A phenylalanine on the long helix of ZapA, a bacterial cell division protein, marks one end of the site studied here. From it, a largely hydrophobic surface runs between two helices to the edge of a β-sheet. The target came from Peptococcaceae, and its partner was a 77-residue minibinder.

Target sequence: MPEEPNRVNIEIYGEEYILKGNESIEYMKKIAQHVNKMMKDISNRNFKLPLNKVAILAAINIADDYFKLMRKYEELTHENQELIEELTNPEPVKDNKKGVIK

Starting binder: PSPKETPEQEMENTALSPLSILFKIIVVPTGSKEAQQEFKEAIREVYLKNGGSEEEYREALDTIINSDLELEPANAN

Modelled complex:
Amino acid sequence: MPEEPNRVNIEIYGEEYILKGNESIEYMKKIAQHVNKMMKDISNRNFKLPLNKVAILAAINIADDYFKLMRKYEELTHENQELIEELTNPEPVKDNKKGVIK
Amino acid sequence: PSPKETPEQEMENTALSPLSILFKIIVVPTGSKEAQQEFKEAIREVYLKNGGSEEEYREALDTIINSDLELEPANAN
Repeated sequence: MPEEPNRVNIEIYGEEYILKGNESIEYMKKIAQHVNKMMKDISNRNFKLPLNKVAILAAINIADDYFKLMRKYEELTHENQELIEELTNPEPVKDNKKGVIK
Repeated sequence: PSPKETPEQEMENTALSPLSILFKIIVVPTGSKEAQQEFKEAIREVYLKNGGSEEEYREALDTIINSDLELEPANAN
């Protein structure tokens, strides 16, 4: 196993790049394919935008998806915690008997 | 099985890697500070529109900028 970071040739918006990182080759290709697809979709909807504009619009879409996913995760985590409390303490006692350790 | 690290951290890393690539695409060809600023403001606007805080934005931006991923043009020089 090489100690160097993994390297993969990728294509983004018609340009070739070398992506380096400590992630798997498969994962890094997946990231690059995602970016390339988003930029191509934006370019197809807009007349020949410059690279930096296409990249900005792609970033906006990806960030929006991330934030919505994060909010959904927070909601599910909160619901899970409440469910766990119900299973552990099905009915909260209004007047908890104080457990006094002798 | 070991306790899971924070899933928020995993989702952040997964979603922010494409943003790190996009940030470097803006920088690598020209190093344009104007394009960098536009990128930062666009991300900030998304965070605020979705109810995010300034702290959440700054944390994400720091992760994007300081990513371990490196991107080089295949045809450098």

All structures and binding changes here were computed by a structure prediction model, not measured. Changes are always in the binder, and the residues they touch are ZapA's.

## Design 1: E72D

In the binder's strand, E72 paired its backbone with ZapA's I18 and formed a salt bridge with K20. With aspartate there, predicted binding was much weaker than for the start, and the model could not place the binder reliably. One methylene shorter, the acid may have struggled to reach the lysine.

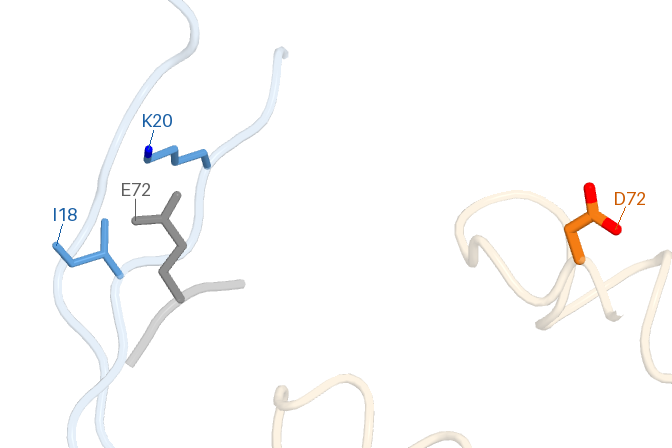
E72D near ZapA's I18 and K20, overlaid on the earlier pose, with the old side chain gray, the new one orange and target residues blue. Here and below, any dashes link polar atoms that lie close in one sampled model; the text goes by what most predictions agree on, which may be fewer bonds.

## Design 2: L19Y, E38Y, Y47L

The binder's L19, in helix 1, lay against ZapA's A59, I62 and A63. In helix 2, E38 paired with ZapA's K53 and touched I56, while Y47 met F67. These changes were predicted to diminish binding sharply. No dependable pose emerged, so crowding at position 19 and a lost charge pair were only possible causes.

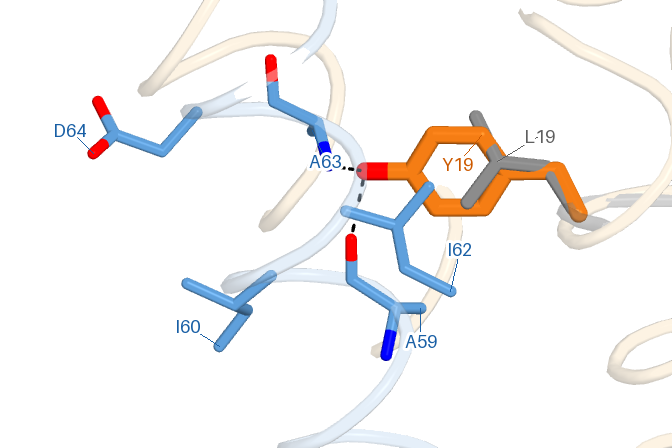
L19Y beside ZapA's A59, I62 and A63.

## Design 3: P7A, F39L, A42E

P7 touched ZapA's Y73, F39 covered I56 and A59, and A42 met I60. Predicted binding was weaker. A7 lost its contact and L39 kept only I56, while E42 brought an acid against I56 and I60. Thinner packing and charge on a hydrophobic surface could both have contributed.

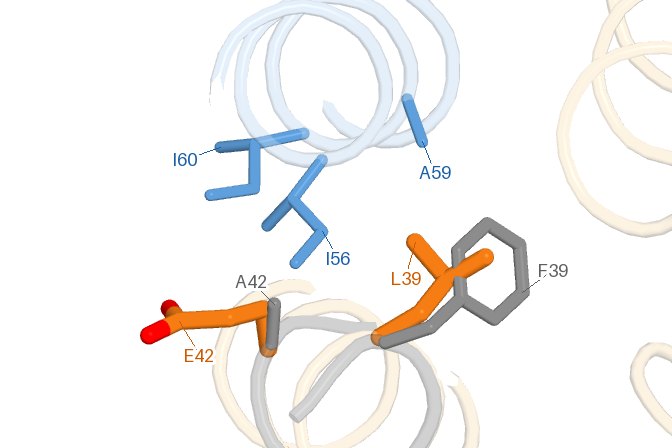
A42E and F39L with ZapA's I56, A59 and I60.

## Design 4: E12D, N50Q, L71R

E12 rested on ZapA's Y66, and N50 hydrogen-bonded to D64 while touching F67. The strand's L71 lay on ZapA's Y17 and L19. The trio was predicted to diminish binding greatly and left the pose uncertain. Arginine on a hydrophobic patch was a plausible culprit, though it was not tested alone.

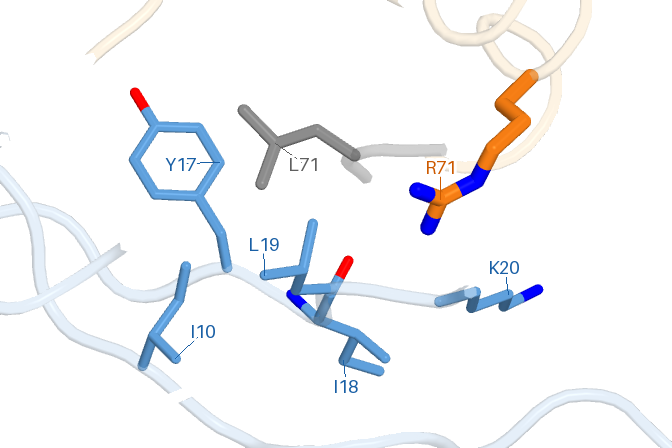
L71R near ZapA's Y17 and L19, overlaid on the earlier pose.

## Design 5: E12R

This change reversed the charge of the helix 1 residue on ZapA's Y66. Predicted binding was about the same. R12 only grazed the ring, suggesting that this contact mattered little.

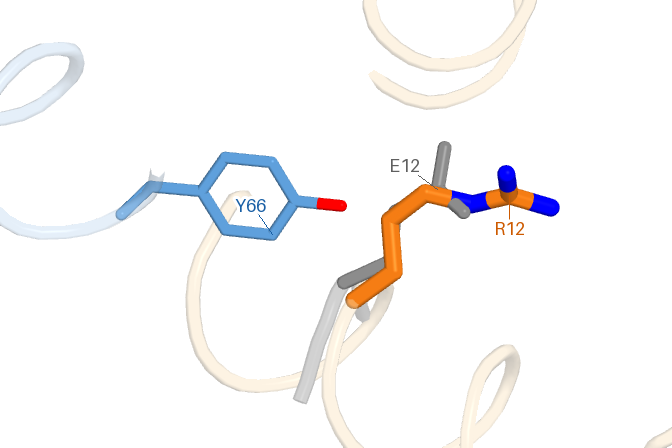
E12R beside ZapA's Y66.

## Design 6: E8N, Y47M, E56L

E8 touched ZapA's M70 and Y73, and Y47 met F67. Both E8 and helix 3's E56 sat near ZapA's like-charged E74. Predicted binding hardly moved. N8 had no lasting contact, while M47 and L56 both lay against F67, so gains and losses may have cancelled.

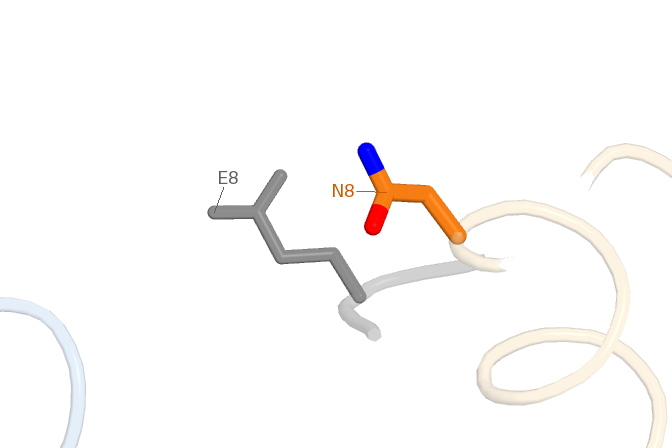
E8N, with the old binder overlaid on the new pose and no target residue near enough to draw.

## Design 7: I26L

I26, in helix 1, touched ZapA's A55. Its isomer left predicted binding essentially unchanged. L26 kept that contact and reached N52, so either branching pattern seemed to fit.

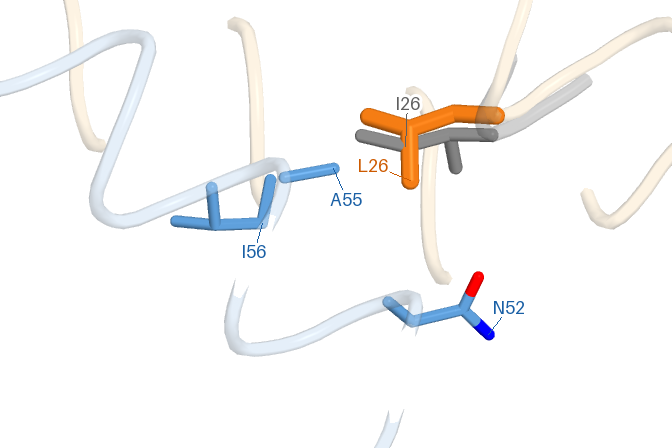
I26L with ZapA's N52, A55 and I56.

## Design 8: E8Y, L19F, E70R

E8 lay on ZapA's M70 and Y73, the binder's L19 met A59, I62 and A63, and E70 paired its backbone with K20. Predicted binding was far weaker. All three replacements kept those partners, although the binder's N50 lost its bond to ZapA's D64. The contacts did not readily explain so large a drop.

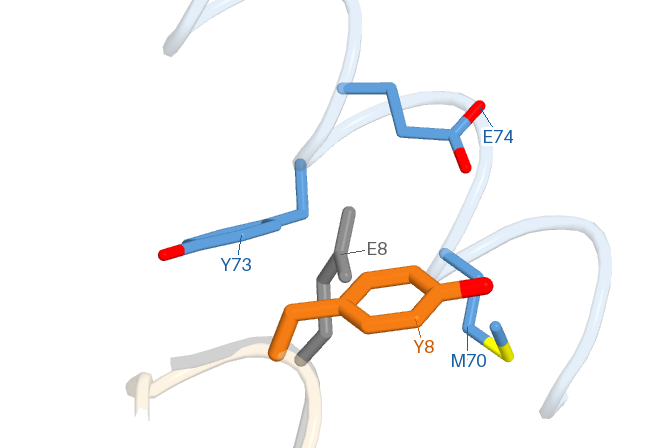
E8Y beside ZapA's M70, Y73 and E74.

## Design 9: N13R, T14E, N50H

In helix 1, N13 had no regular partner and T14 brushed ZapA's Y27. N50 met ZapA's D64 and F67. The combination was predicted to boost binding, and it became the running best, carrying all three changes forward. H50 kept both partners and added a hydrogen bond involving backbone with ZapA's R71. R13 skimmed E23 and Y27, and E14 skimmed Y27. No single change could be credited.

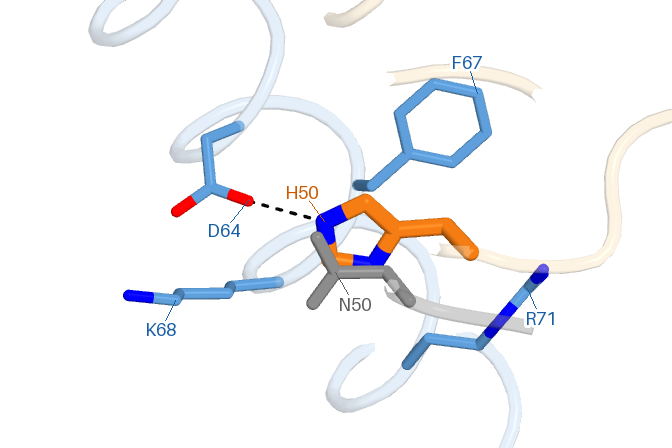
N50H among ZapA's D64, F67 and R71.

## Design 10: E8L, L19F, E72F

E8 touched ZapA's M70 and Y73, the binder's L19 touched A59 and I62, and E72 bound I18 and K20. Against the running best, predicted binding was much weaker. L8 and F19 kept their partners, and F19 added A63. F72 preserved the backbone pairing but could not form the salt bridge. That loss echoed design 1, although L19F had also appeared in design 8 and remained a suspect.

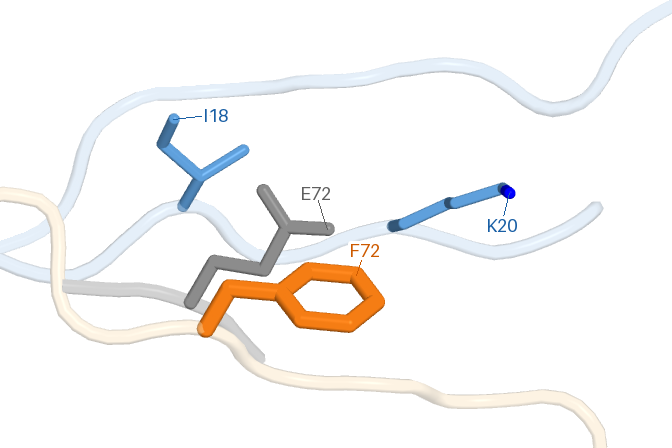
E72F with ZapA's I18 and K20.

## Design 11: E14K, L19A, L71Y

E14 brushed ZapA's Y27, the binder's L19 met A59 and I62, and L71 covered ZapA's Y17 and L19. The changes were predicted to diminish binding. K14 settled against Y27, but A19 kept only I62 and Y71 only Y17. The two leucines had probably fitted their hydrophobic surroundings better.

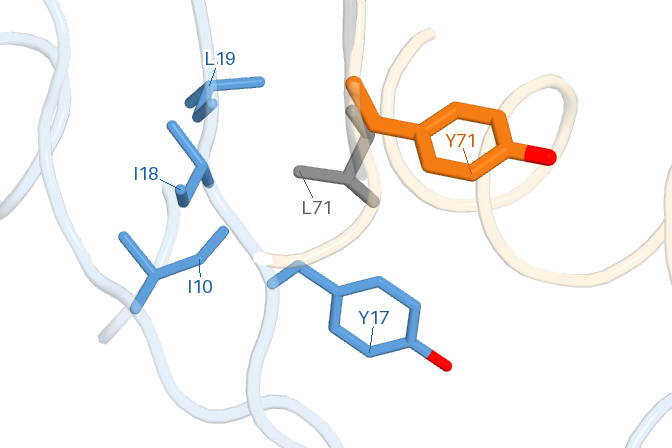
L71Y near ZapA's Y17 and L19.

## Design 12: S17A, G52Q, P73L

S17 sat on ZapA's I31, the loop residue G52 had no steady partner, and the strand's P73 grazed E16 and Y17. Predicted binding was stronger, and all three changes entered the running best. A17 offered I31 a nonpolar methyl group, Q52 reached F67, and L73 lay against Y17. Any of these might have helped, even as H50 lost its bond to ZapA's R71.

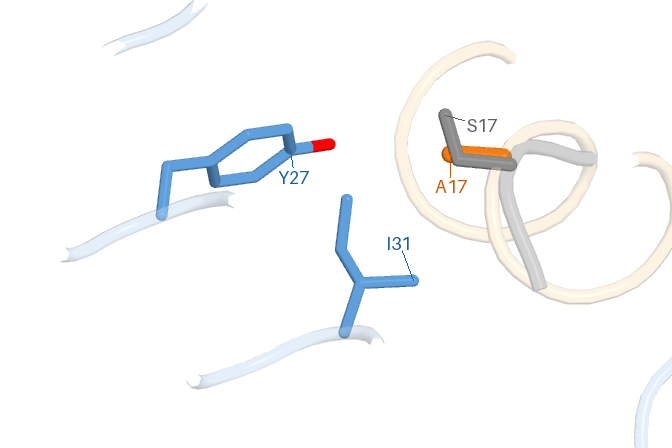
S17A beside ZapA's Y27 and I31.

## Design 13: Y47M, L69E, A74L

Y47 touched ZapA's F67. Flanking the strand, the binder's L69 rested on ZapA's L19 and M28, while A74 paired its backbone with E16 and touched Y17. Predicted binding was far weaker, with no trustworthy pose. Since Y47M had been tolerated in design 6, suspicion fell on charge at position 69 or bulk at 74.

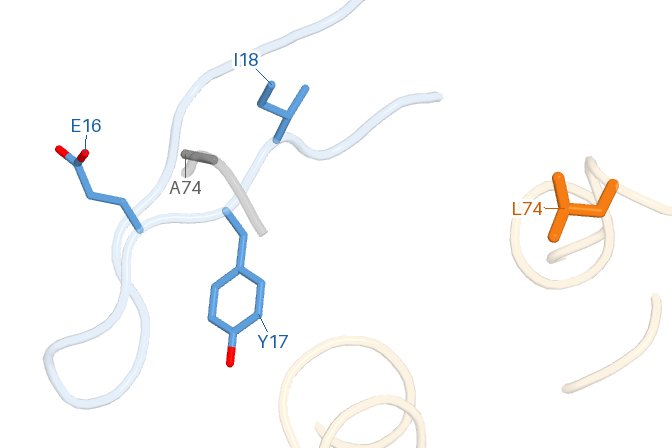
A74L near ZapA's E16, Y17 and I18, overlaid on the earlier pose.

## Design 14: P7A, L22M, L69A

P7 touched ZapA's Y73, and the binder's L69 met ZapA's L19 and M28. L22 nestled among ZapA's V35, M39, A55, A58 and A59. This set was predicted to diminish binding severely, and the binder's placement was unresolved. Reshaping that central plug or shrinking position 69 could have undermined the packing.

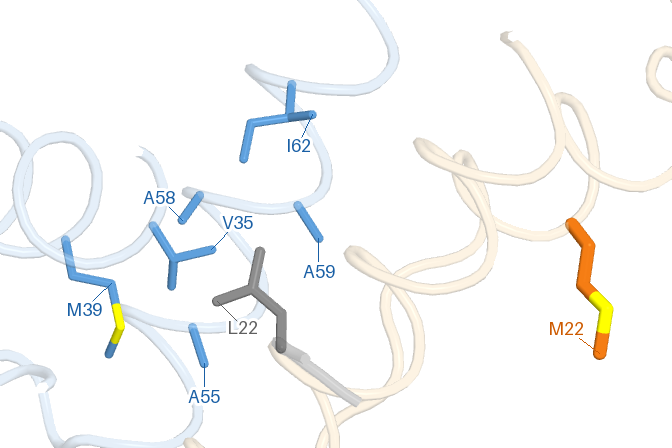
L22M among ZapA's V35, M39, A55, A58 and A59, overlaid on the earlier pose.

## Design 15: P29E

P29, in helix 1, had no consistent contact. Glutamate was predicted to boost binding and joined the running best. E29 hydrogen-bonded to ZapA's Y17 and lay against both that ring and L51, apparently outweighing repulsion from nearby E15. Removing proline may also have eased the helix.

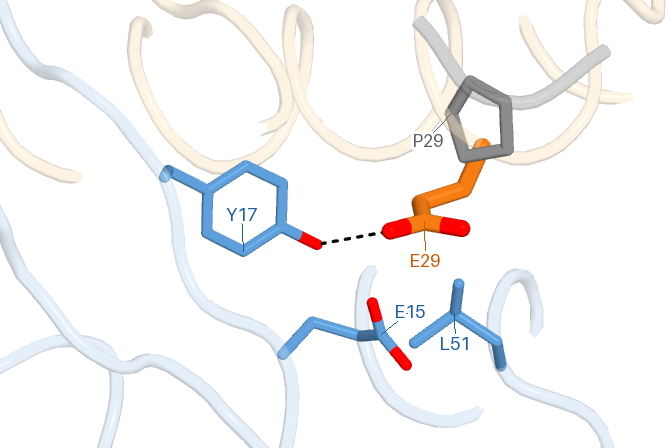
P29E with ZapA's E15, Y17 and L51.

## Design 16: H50N

H50 hydrogen-bonded to ZapA's D64 and touched F67. Restoring asparagine left predicted binding about level, so H50 stayed. N50 kept F67 and bonded to R71 instead of D64. Histidine thus seemed dispensable here, which cautioned against crediting it for design 9.

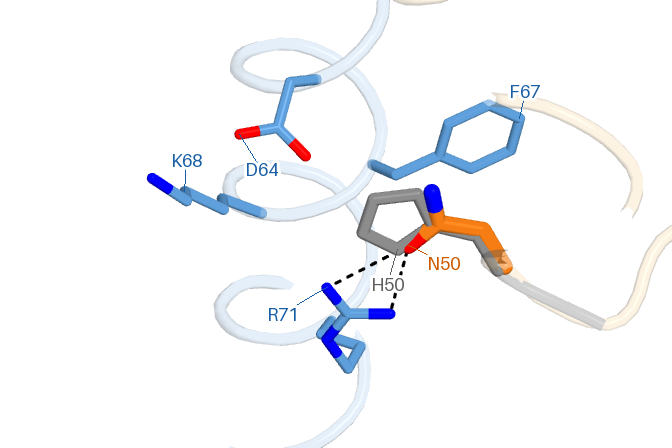
H50N among ZapA's D64, F67 and R71.

## Design 17: I21T, I25Y, D68N

In helix 1, I21 touched ZapA's L19, I31 and V35, and I25 touched I12 and L51. The loop residue D68 brushed ZapA's K20, G21 and N22. Predicted binding was little changed, and the running best stood. T21 kept only V35, Y25 added Y17, M39 and A55, and N68 stayed peripheral. The larger ring may have offset the packing lost at position 21.

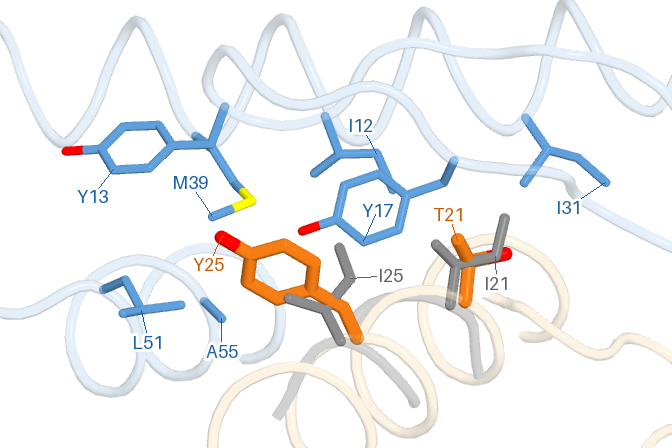
I25Y and I21T with ZapA's I12, Y17, I31, M39, L51 and A55.

## What the predictions favor

Design 15 was the best overall, carrying N13R, T14E, S17A, P29E, N50H, G52Q and P73L. Its predicted binding was much stronger than the start's, with a confidently modelled interface.

Final binder: PSPKETPEQEMEREALAPLSILFKIIVVETGSKEAQQEFKEAIREVYLKHGQSEEEYREALDTIINSDLELELANAN

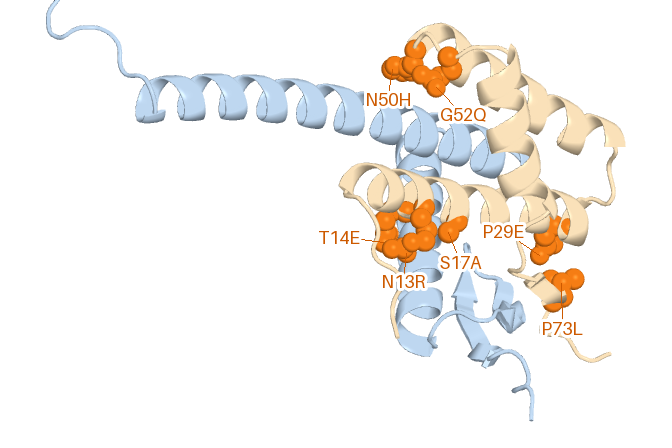
The final complex, with ZapA pale blue, the binder pale orange and side chains that differ from the start as orange spheres.

The predictions favor a hydrophobic core against ZapA's helices, with leucines at binder positions 19 and 22 and phenylalanine at 39 around the target's A59. Along the sheet, they favor backbone pairing with ZapA's E16, I18 and K20, backed by leucines at binder positions 69 and 71.

Two glutamates have the most direct support, each from a single change: binder E72 reaching ZapA's K20, and binder E29 reaching Y17. ZapA's F67 appears less selective, accepting tyrosine or methionine at binder position 47, and histidine or asparagine at 50.

The predictions argue against shortening the acid at binder position 72. More tentatively, since these changes came in groups, they discourage resizing position 19, replacing the leucines at 22, 69 or 71, and putting charge against the hydrophobic core.